# Editing an antibody against a dinitrogenase cofactor biosynthesis domain

A cysteine at the very end of the target chain was the most distinctive residue of this site, lying among loops that also displayed phenylalanines and basic side chains. The target was a bacterial dinitrogenase iron-molybdenum cofactor biosynthesis domain-containing protein, and the binder was an antibody Fv.

Target sequence: MVVVKIEDYGFGKMVVDGVEYRADLIVHNDGVLPDWWRKEGHRLAVEDLRDVIERVNPEVVVVGKGRFGMMKISPEFERFLKERGVELRAANTGRAVEIFNELVKSRRVVGAFHLTC

Starting Fv: VH: EVQLVESGGGLVQPGGSLRLSCAASGFTFSNSWMNWVRQAPGKGLEWVGEIQNEKNAYTTHYAESVKGRFTISRDDSKNSLYLQMNSLKTEDTAVYYCARFYVKTEDDDEDVNKDDPWGQGTTVTVSS VL: DIVMTQTPLSLSVTPGQPASISCKSSQSLQSYSGRIFLNWVLQKPGQSPQRLIYEGSNRDSGVPDRFSGSGSGTDFTLKISRVEAEDVGVYYCMQLLLAPTFGQGTKLEIK

All structures and binding changes here were computed, not measured. Binder residues are marked HC (heavy chain) or LC (light chain), and unmarked residues are the target's. Numbering is sequential along each chain. Each trial started from the best design so far, the baseline.

## 1. LC p.Tyr32Phe/p.Leu98Arg

LC p.Tyr32Phe/p.Leu98Arg made predicted binding worse. In CDR-L1, LC Tyr32 had touched Gly41, His42 and His114, whereas phenylalanine, lacking the hydroxyl, kept only Gly41. In CDR-L3, LC Arg98 retained the leucine's contact with Phe11 and added a hydrogen bond to its backbone. The pose also shifted, and neither edit could be blamed alone.

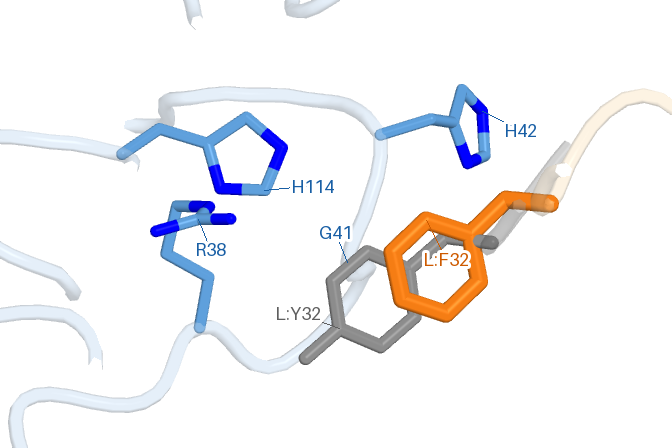
LC p.Tyr32Phe, with the old side chain gray, the new one orange, and target Arg38, Gly41, His42 and His114 blue. Here and below, any dashes link polar atoms that lie close in one sampled model; some don't hold up in repeat predictions, and the text doesn't count them.

## 2. LC p.Tyr32Asp/p.Ala99Gln

Bearing LC p.Tyr32Asp/p.Ala99Gln, the Fv was predicted to bind more strongly and became the baseline. LC Asp32 also kept only Gly41, while LC Gln99 in CDR-L3 lay against Phe11, as alanine had. An acid may suit the neighbourhood of Arg38, and glutamine may fill more space beside the ring, but their contributions were not separated.

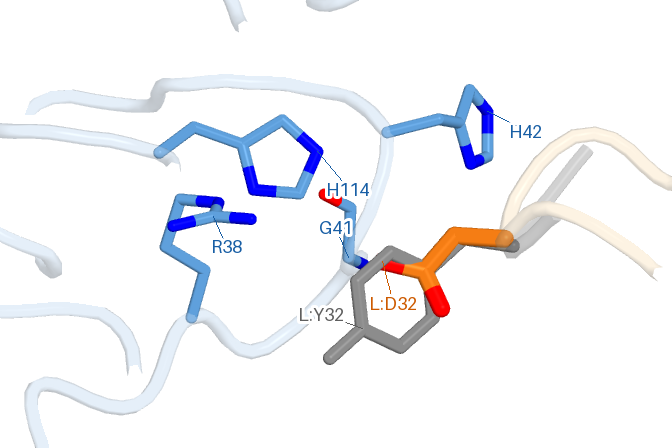
LC p.Tyr32Asp near target Arg38, Gly41, His42 and His114.

## 3. LC p.Ser31Asn

LC p.Ser31Asn was about neutral for computed binding and was not kept. Both small polar side chains reached from CDR-L1 to Cys117.

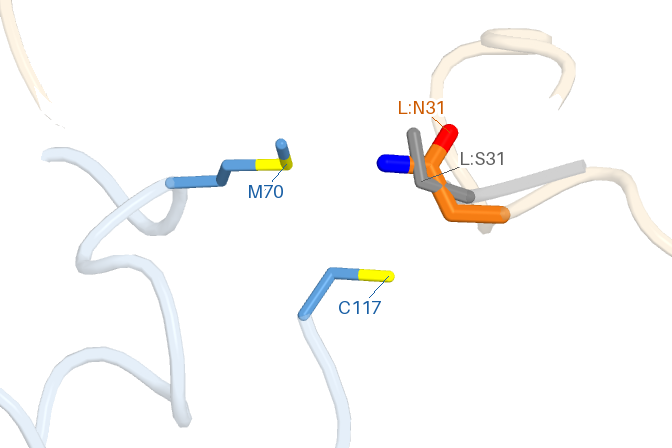
LC p.Ser31Asn beside target Met70 and Cys117.

## 4. HC p.Glu50Leu

Modelled with the target, the HC p.Glu50Leu variant seemed a far weaker binder. HC Glu50 in CDR-H2 had formed a salt bridge with Arg67, which leucine cannot do. That loss was a plausible cause, although the variant could not be placed reliably.

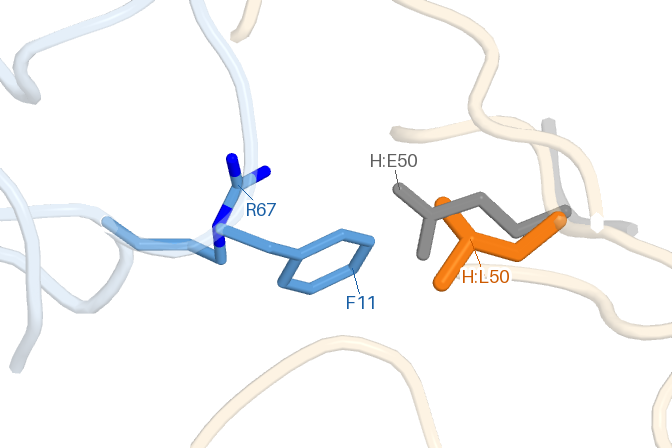
HC p.Glu50Leu with target Phe11 and Arg67.

## 5. LC p.Asp32Phe/p.Gln99Val

LC p.Asp32Phe/p.Gln99Val made modelled binding much worse. LC Phe32 touched His42 as well as Gly41, and LC Val99 stayed against Phe11. However, LC Ser31 lost Cys117 and LC Ser33 lost His42, suggesting that the hydrophobic pair disturbed the seating of CDR-L1.

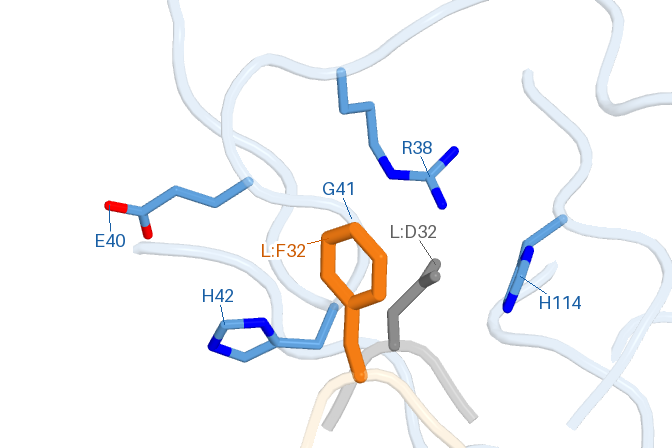
LC p.Asp32Phe among target Arg38, Glu40, Gly41, His42 and His114.

## 6. HC p.Trp33Asp/LC p.Gln99Val

With HC p.Trp33Asp/LC p.Gln99Val, the Fv was expected to bind far less strongly. HC Trp33 in CDR-H1 had rested against Arg67 and Phe68, and LC Gln99 against Phe11. No trustworthy complex emerged. Removing an indole from beside a cation and an aromatic ring was probably costly, but the valine may have contributed too.

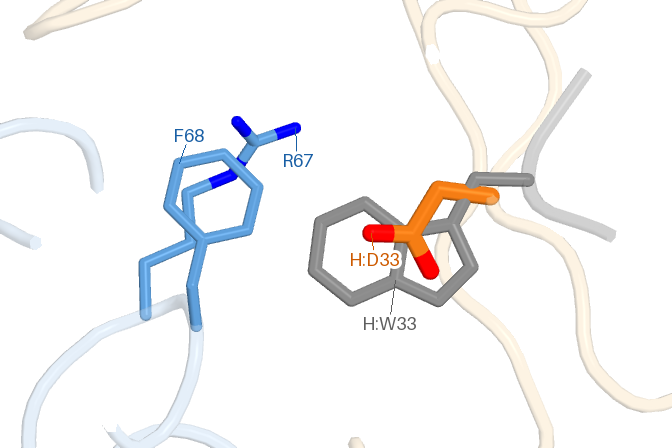
HC p.Trp33Asp with target Arg67 and Phe68.

## 7. HC p.Thr105Ala/LC p.Ser31Asn

HC p.Thr105Ala/LC p.Ser31Asn was roughly neutral for predicted binding, so the baseline stood. Trimming HC Thr105 in CDR-H3 nearly removed its contact with Phe68, while LC Asn31 again preserved the contact with Cys117. The threonine apparently contributed little.

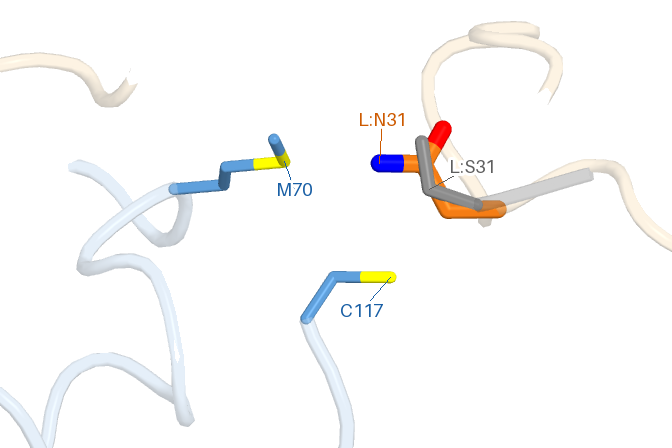
LC p.Ser31Asn with target Met70 and Cys117.

## 8. HC p.Glu106Ser/LC p.Asp32Ala

The modelled HC p.Glu106Ser/LC p.Asp32Ala variant appeared a much weaker binder. HC Glu106 in CDR-H3 had lain along Lys72 and formed a salt bridge with it, and LC Asp32 had touched Gly41. The new arrangement was uncertain. Removing both acids may have spoiled the charge match with this basic site.

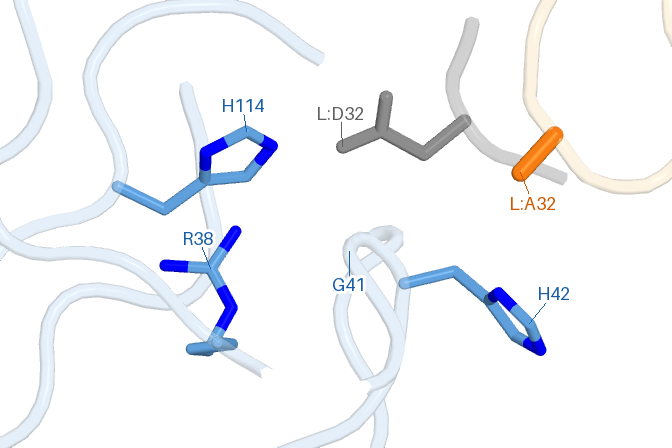
LC p.Asp32Ala, overlaid on the earlier design's pose, with target Arg38, Gly41, His42 and His114.

## 9. LC p.Leu98Glu/p.Gln99Ser

LC p.Leu98Glu/p.Gln99Ser was strongly unfavorable for computed binding. Both positions had touched Phe11. LC Glu98 still did, but LC Ser99 only grazed Arg67. Phe11 gained LC Leu97 while losing the framework residues HC Trp47 and HC His61, so its ring seemed less well seated between the chains.

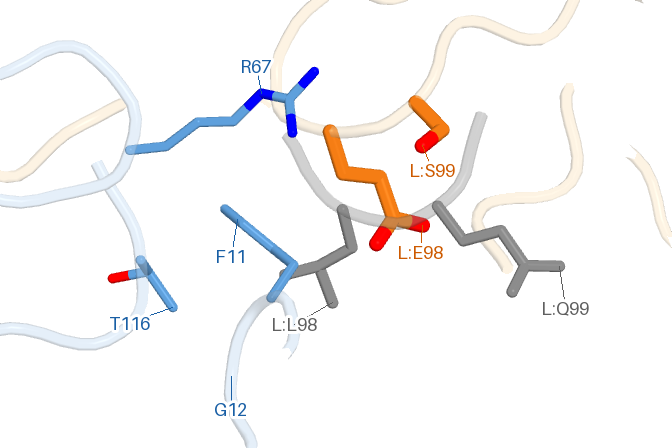
LC p.Leu98Glu/p.Gln99Ser with target Phe11, Gly12, Arg67 and Thr116.

## 10. LC p.Leu96Asp

LC p.Leu96Asp made predicted binding far worse. This CDR-L3 leucine had only brushed Phe68, and the variant had no dependable placement. So slight a contact did not explain the loss, though the leucine might support the loop itself.

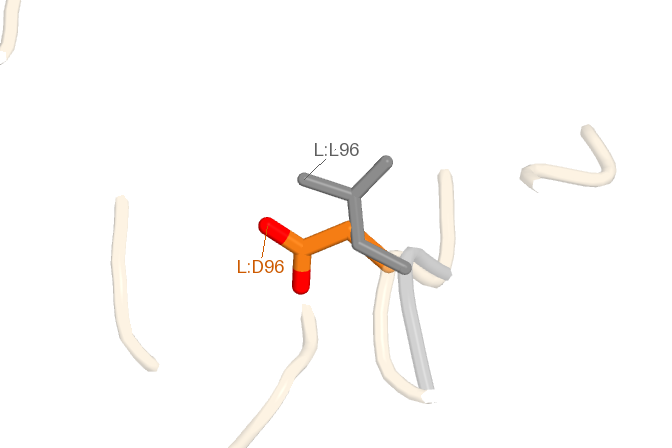
LC p.Leu96Asp, overlaid on the earlier design's pose, with no target residue near enough to draw.

## 11. LC p.Gln99Ile

Bearing LC p.Gln99Ile, the Fv bound far less strongly in the model. Isoleucine still met Phe11, but LC Ser31 lost Cys117, as in trial 5. This single edit showed that the position mattered, perhaps because a branched hydrophobe cannot reproduce glutamine's flexible reach and polar tip.

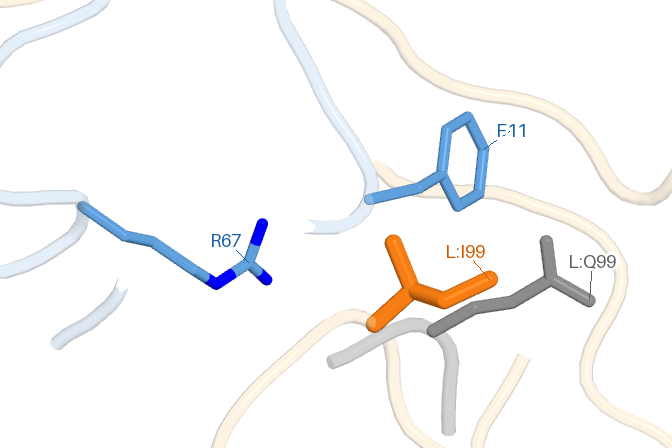
LC p.Gln99Ile with target Phe11 and Arg67.

## 12. HC p.Ala57Ser/LC p.Ser31Asn

HC p.Ala57Ser/LC p.Ser31Asn was favorable for predicted binding, and both edits entered the baseline. HC Ala57 in CDR-H2 had scarcely reached Glu98 on a target helix, whereas serine donated a hydrogen bond to it. LC Asn31 stayed against Cys117. Since the asparagine alone had been neutral, the new hydroxyl was the likelier source of the gain.

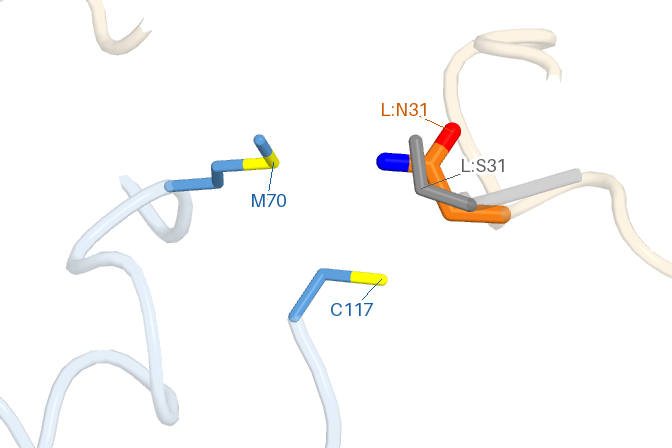
LC p.Ser31Asn next to target Met70 and Cys117.

## 13. HC p.Glu50Asp

In the modelled complex, the HC p.Glu50Asp variant seemed a far weaker binder. Yet the salt bridge to Arg67 survived, HC Asn56 gained packing against Asn92, and LC Leu98 reached Thr116. These contacts did not account for the drop. Together with trial 4, it suggested that length mattered as well as charge.

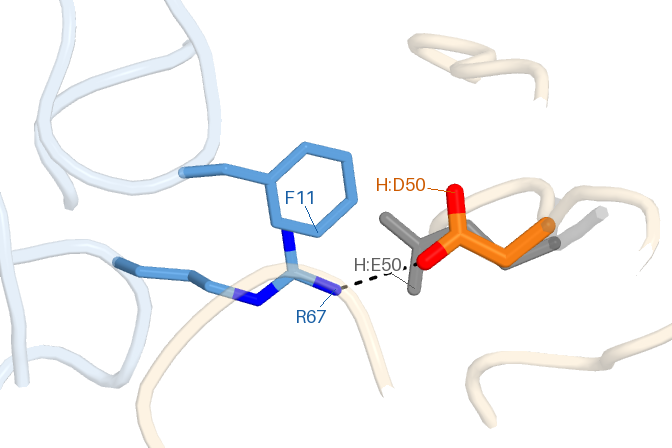
HC p.Glu50Asp with target Phe11 and Arg67.

## 14. LC p.Leu98Lys

LC p.Leu98Lys made computed binding much worse. Lysine touched Phe11 as leucine had, and HC Asn56 gained packing against Asn92, so no lost contact explained it. A charge beside the ring may be costly to desolvate, which would also fit the arginine and glutamate tried here.

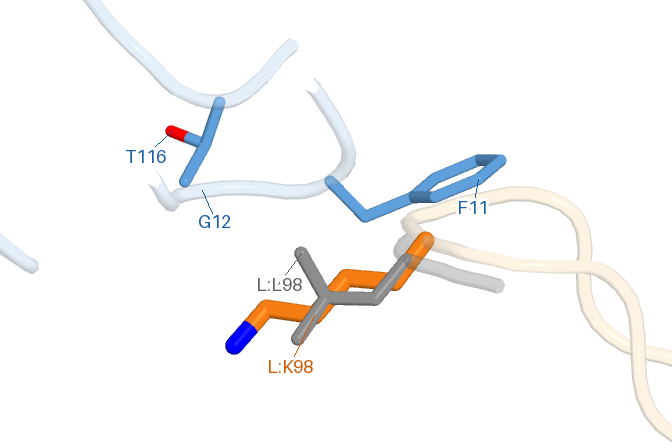
LC p.Leu98Lys with target Phe11, Gly12 and Thr116.

## 15. HC p.Gln52Asp/LC p.Gln99Leu

Carrying HC p.Gln52Asp/LC p.Gln99Leu, the Fv was predicted to bind far less strongly. HC Gln52 in CDR-H2 had skirted Arg67, and LC Gln99 had met Phe11. The variant's contacts were too uncertain to read. Trial 11 cast suspicion on the loss of LC Gln99, without clearing the aspartate.

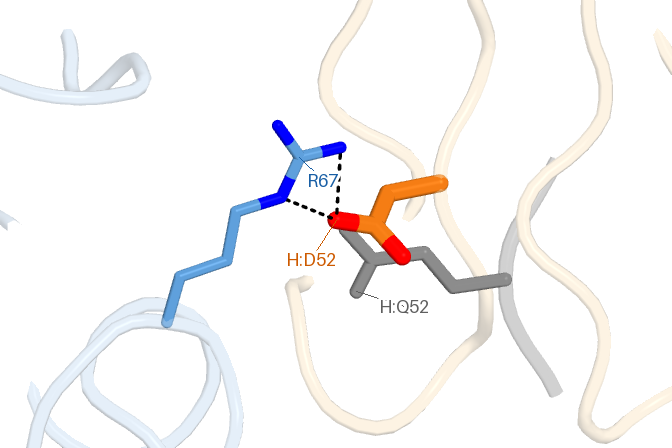
HC p.Gln52Asp near target Arg67.

## 16. LC p.Leu97Tyr

LC p.Leu97Tyr was strongly favorable for modelled binding and joined the baseline. LC Leu97 in CDR-L3 had hardly reached Cys117. Tyrosine lay against both Thr116 and Cys117 and hydrogen-bonded to Thr116. Its ring probably filled space at the target's terminus while bringing a polar group within reach of a partner.

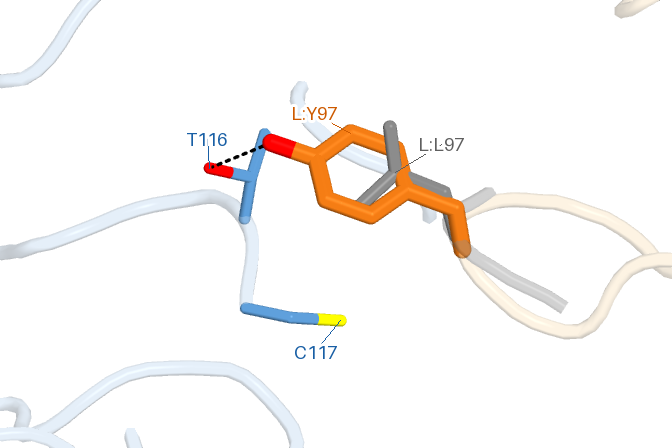
LC p.Leu97Tyr with target Thr116 and Cys117.

## 17. LC p.Asn31Val

The LC p.Asn31Val variant, modelled with the target, looked a much weaker binder. In this baseline, LC Asn31 both touched Cys117 and hydrogen-bonded to its backbone, but valine kept only the packing. HC Asn56 also lost its hydrogen bond to Asn92, and LC Asp32 lost His42. Since serine and asparagine had fared alike, the position seemed to prefer a small polar side chain.

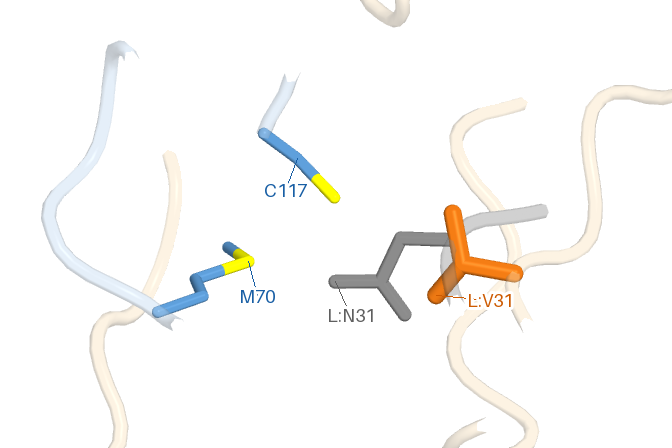
LC p.Asn31Val with target Met70 and Cys117.

## What this target wants from a binder

The best design came from trial 16 and carried HC p.Ala57Ser with LC p.Ser31Asn/p.Tyr32Asp/p.Leu97Tyr/p.Ala99Gln. Its interface was confidently modelled, and its predicted binding was far better than at the start.

Final Fv: VH: EVQLVESGGGLVQPGGSLRLSCAASGFTFSNSWMNWVRQAPGKGLEWVGEIQNEKNSYTTHYAESVKGRFTISRDDSKNSLYLQMNSLKTEDTAVYYCARFYVKTEDDDEDVNKDDPWGQGTTVTVSS VL: DIVMTQTPLSLSVTPGQPASISCKSSQSLQNDSGRIFLNWVLQKPGQSPQRLIYEGSNRDSGVPDRFSGSGSGTDFTLKISRVEAEDVGVYYCMQLYLQPTFGQGTKLEIK

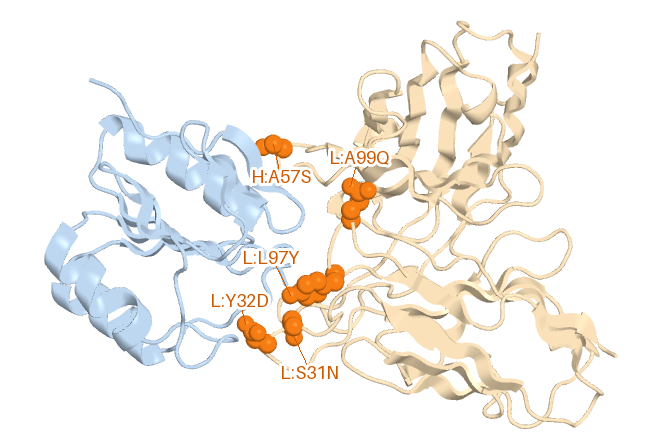
The whole final complex, with the target pale blue, the binder pale orange and side chains differing from the start as orange spheres.

At the terminal Thr116 and Cys117, the predictions favored packing combined with hydrogen bonding, most clearly from LC Tyr97, alongside a small polar residue at LC position 31. Around Phe11, they favored hydrophobic LC Leu98 and flexible LC Gln99, with LC Pro100, HC Trp47 and HC His61 completing the ring's surroundings. Arg67 was best served by the full length and charge of HC Glu50.

Support for aromatic HC Trp33 against Arg67 and Phe68, for the HC Ser57 hydroxyl at Glu98, and for acidic LC Asp32 and HC Glu106 came from paired edits and was less certain. In the final model, HC Glu106 touched Lys72 without a salt bridge.

The predictions argued against charge at LC position 98, aspartate at LC position 96, branched hydrophobes at LC positions 31 and 99, and shortening or neutralizing HC Glu50.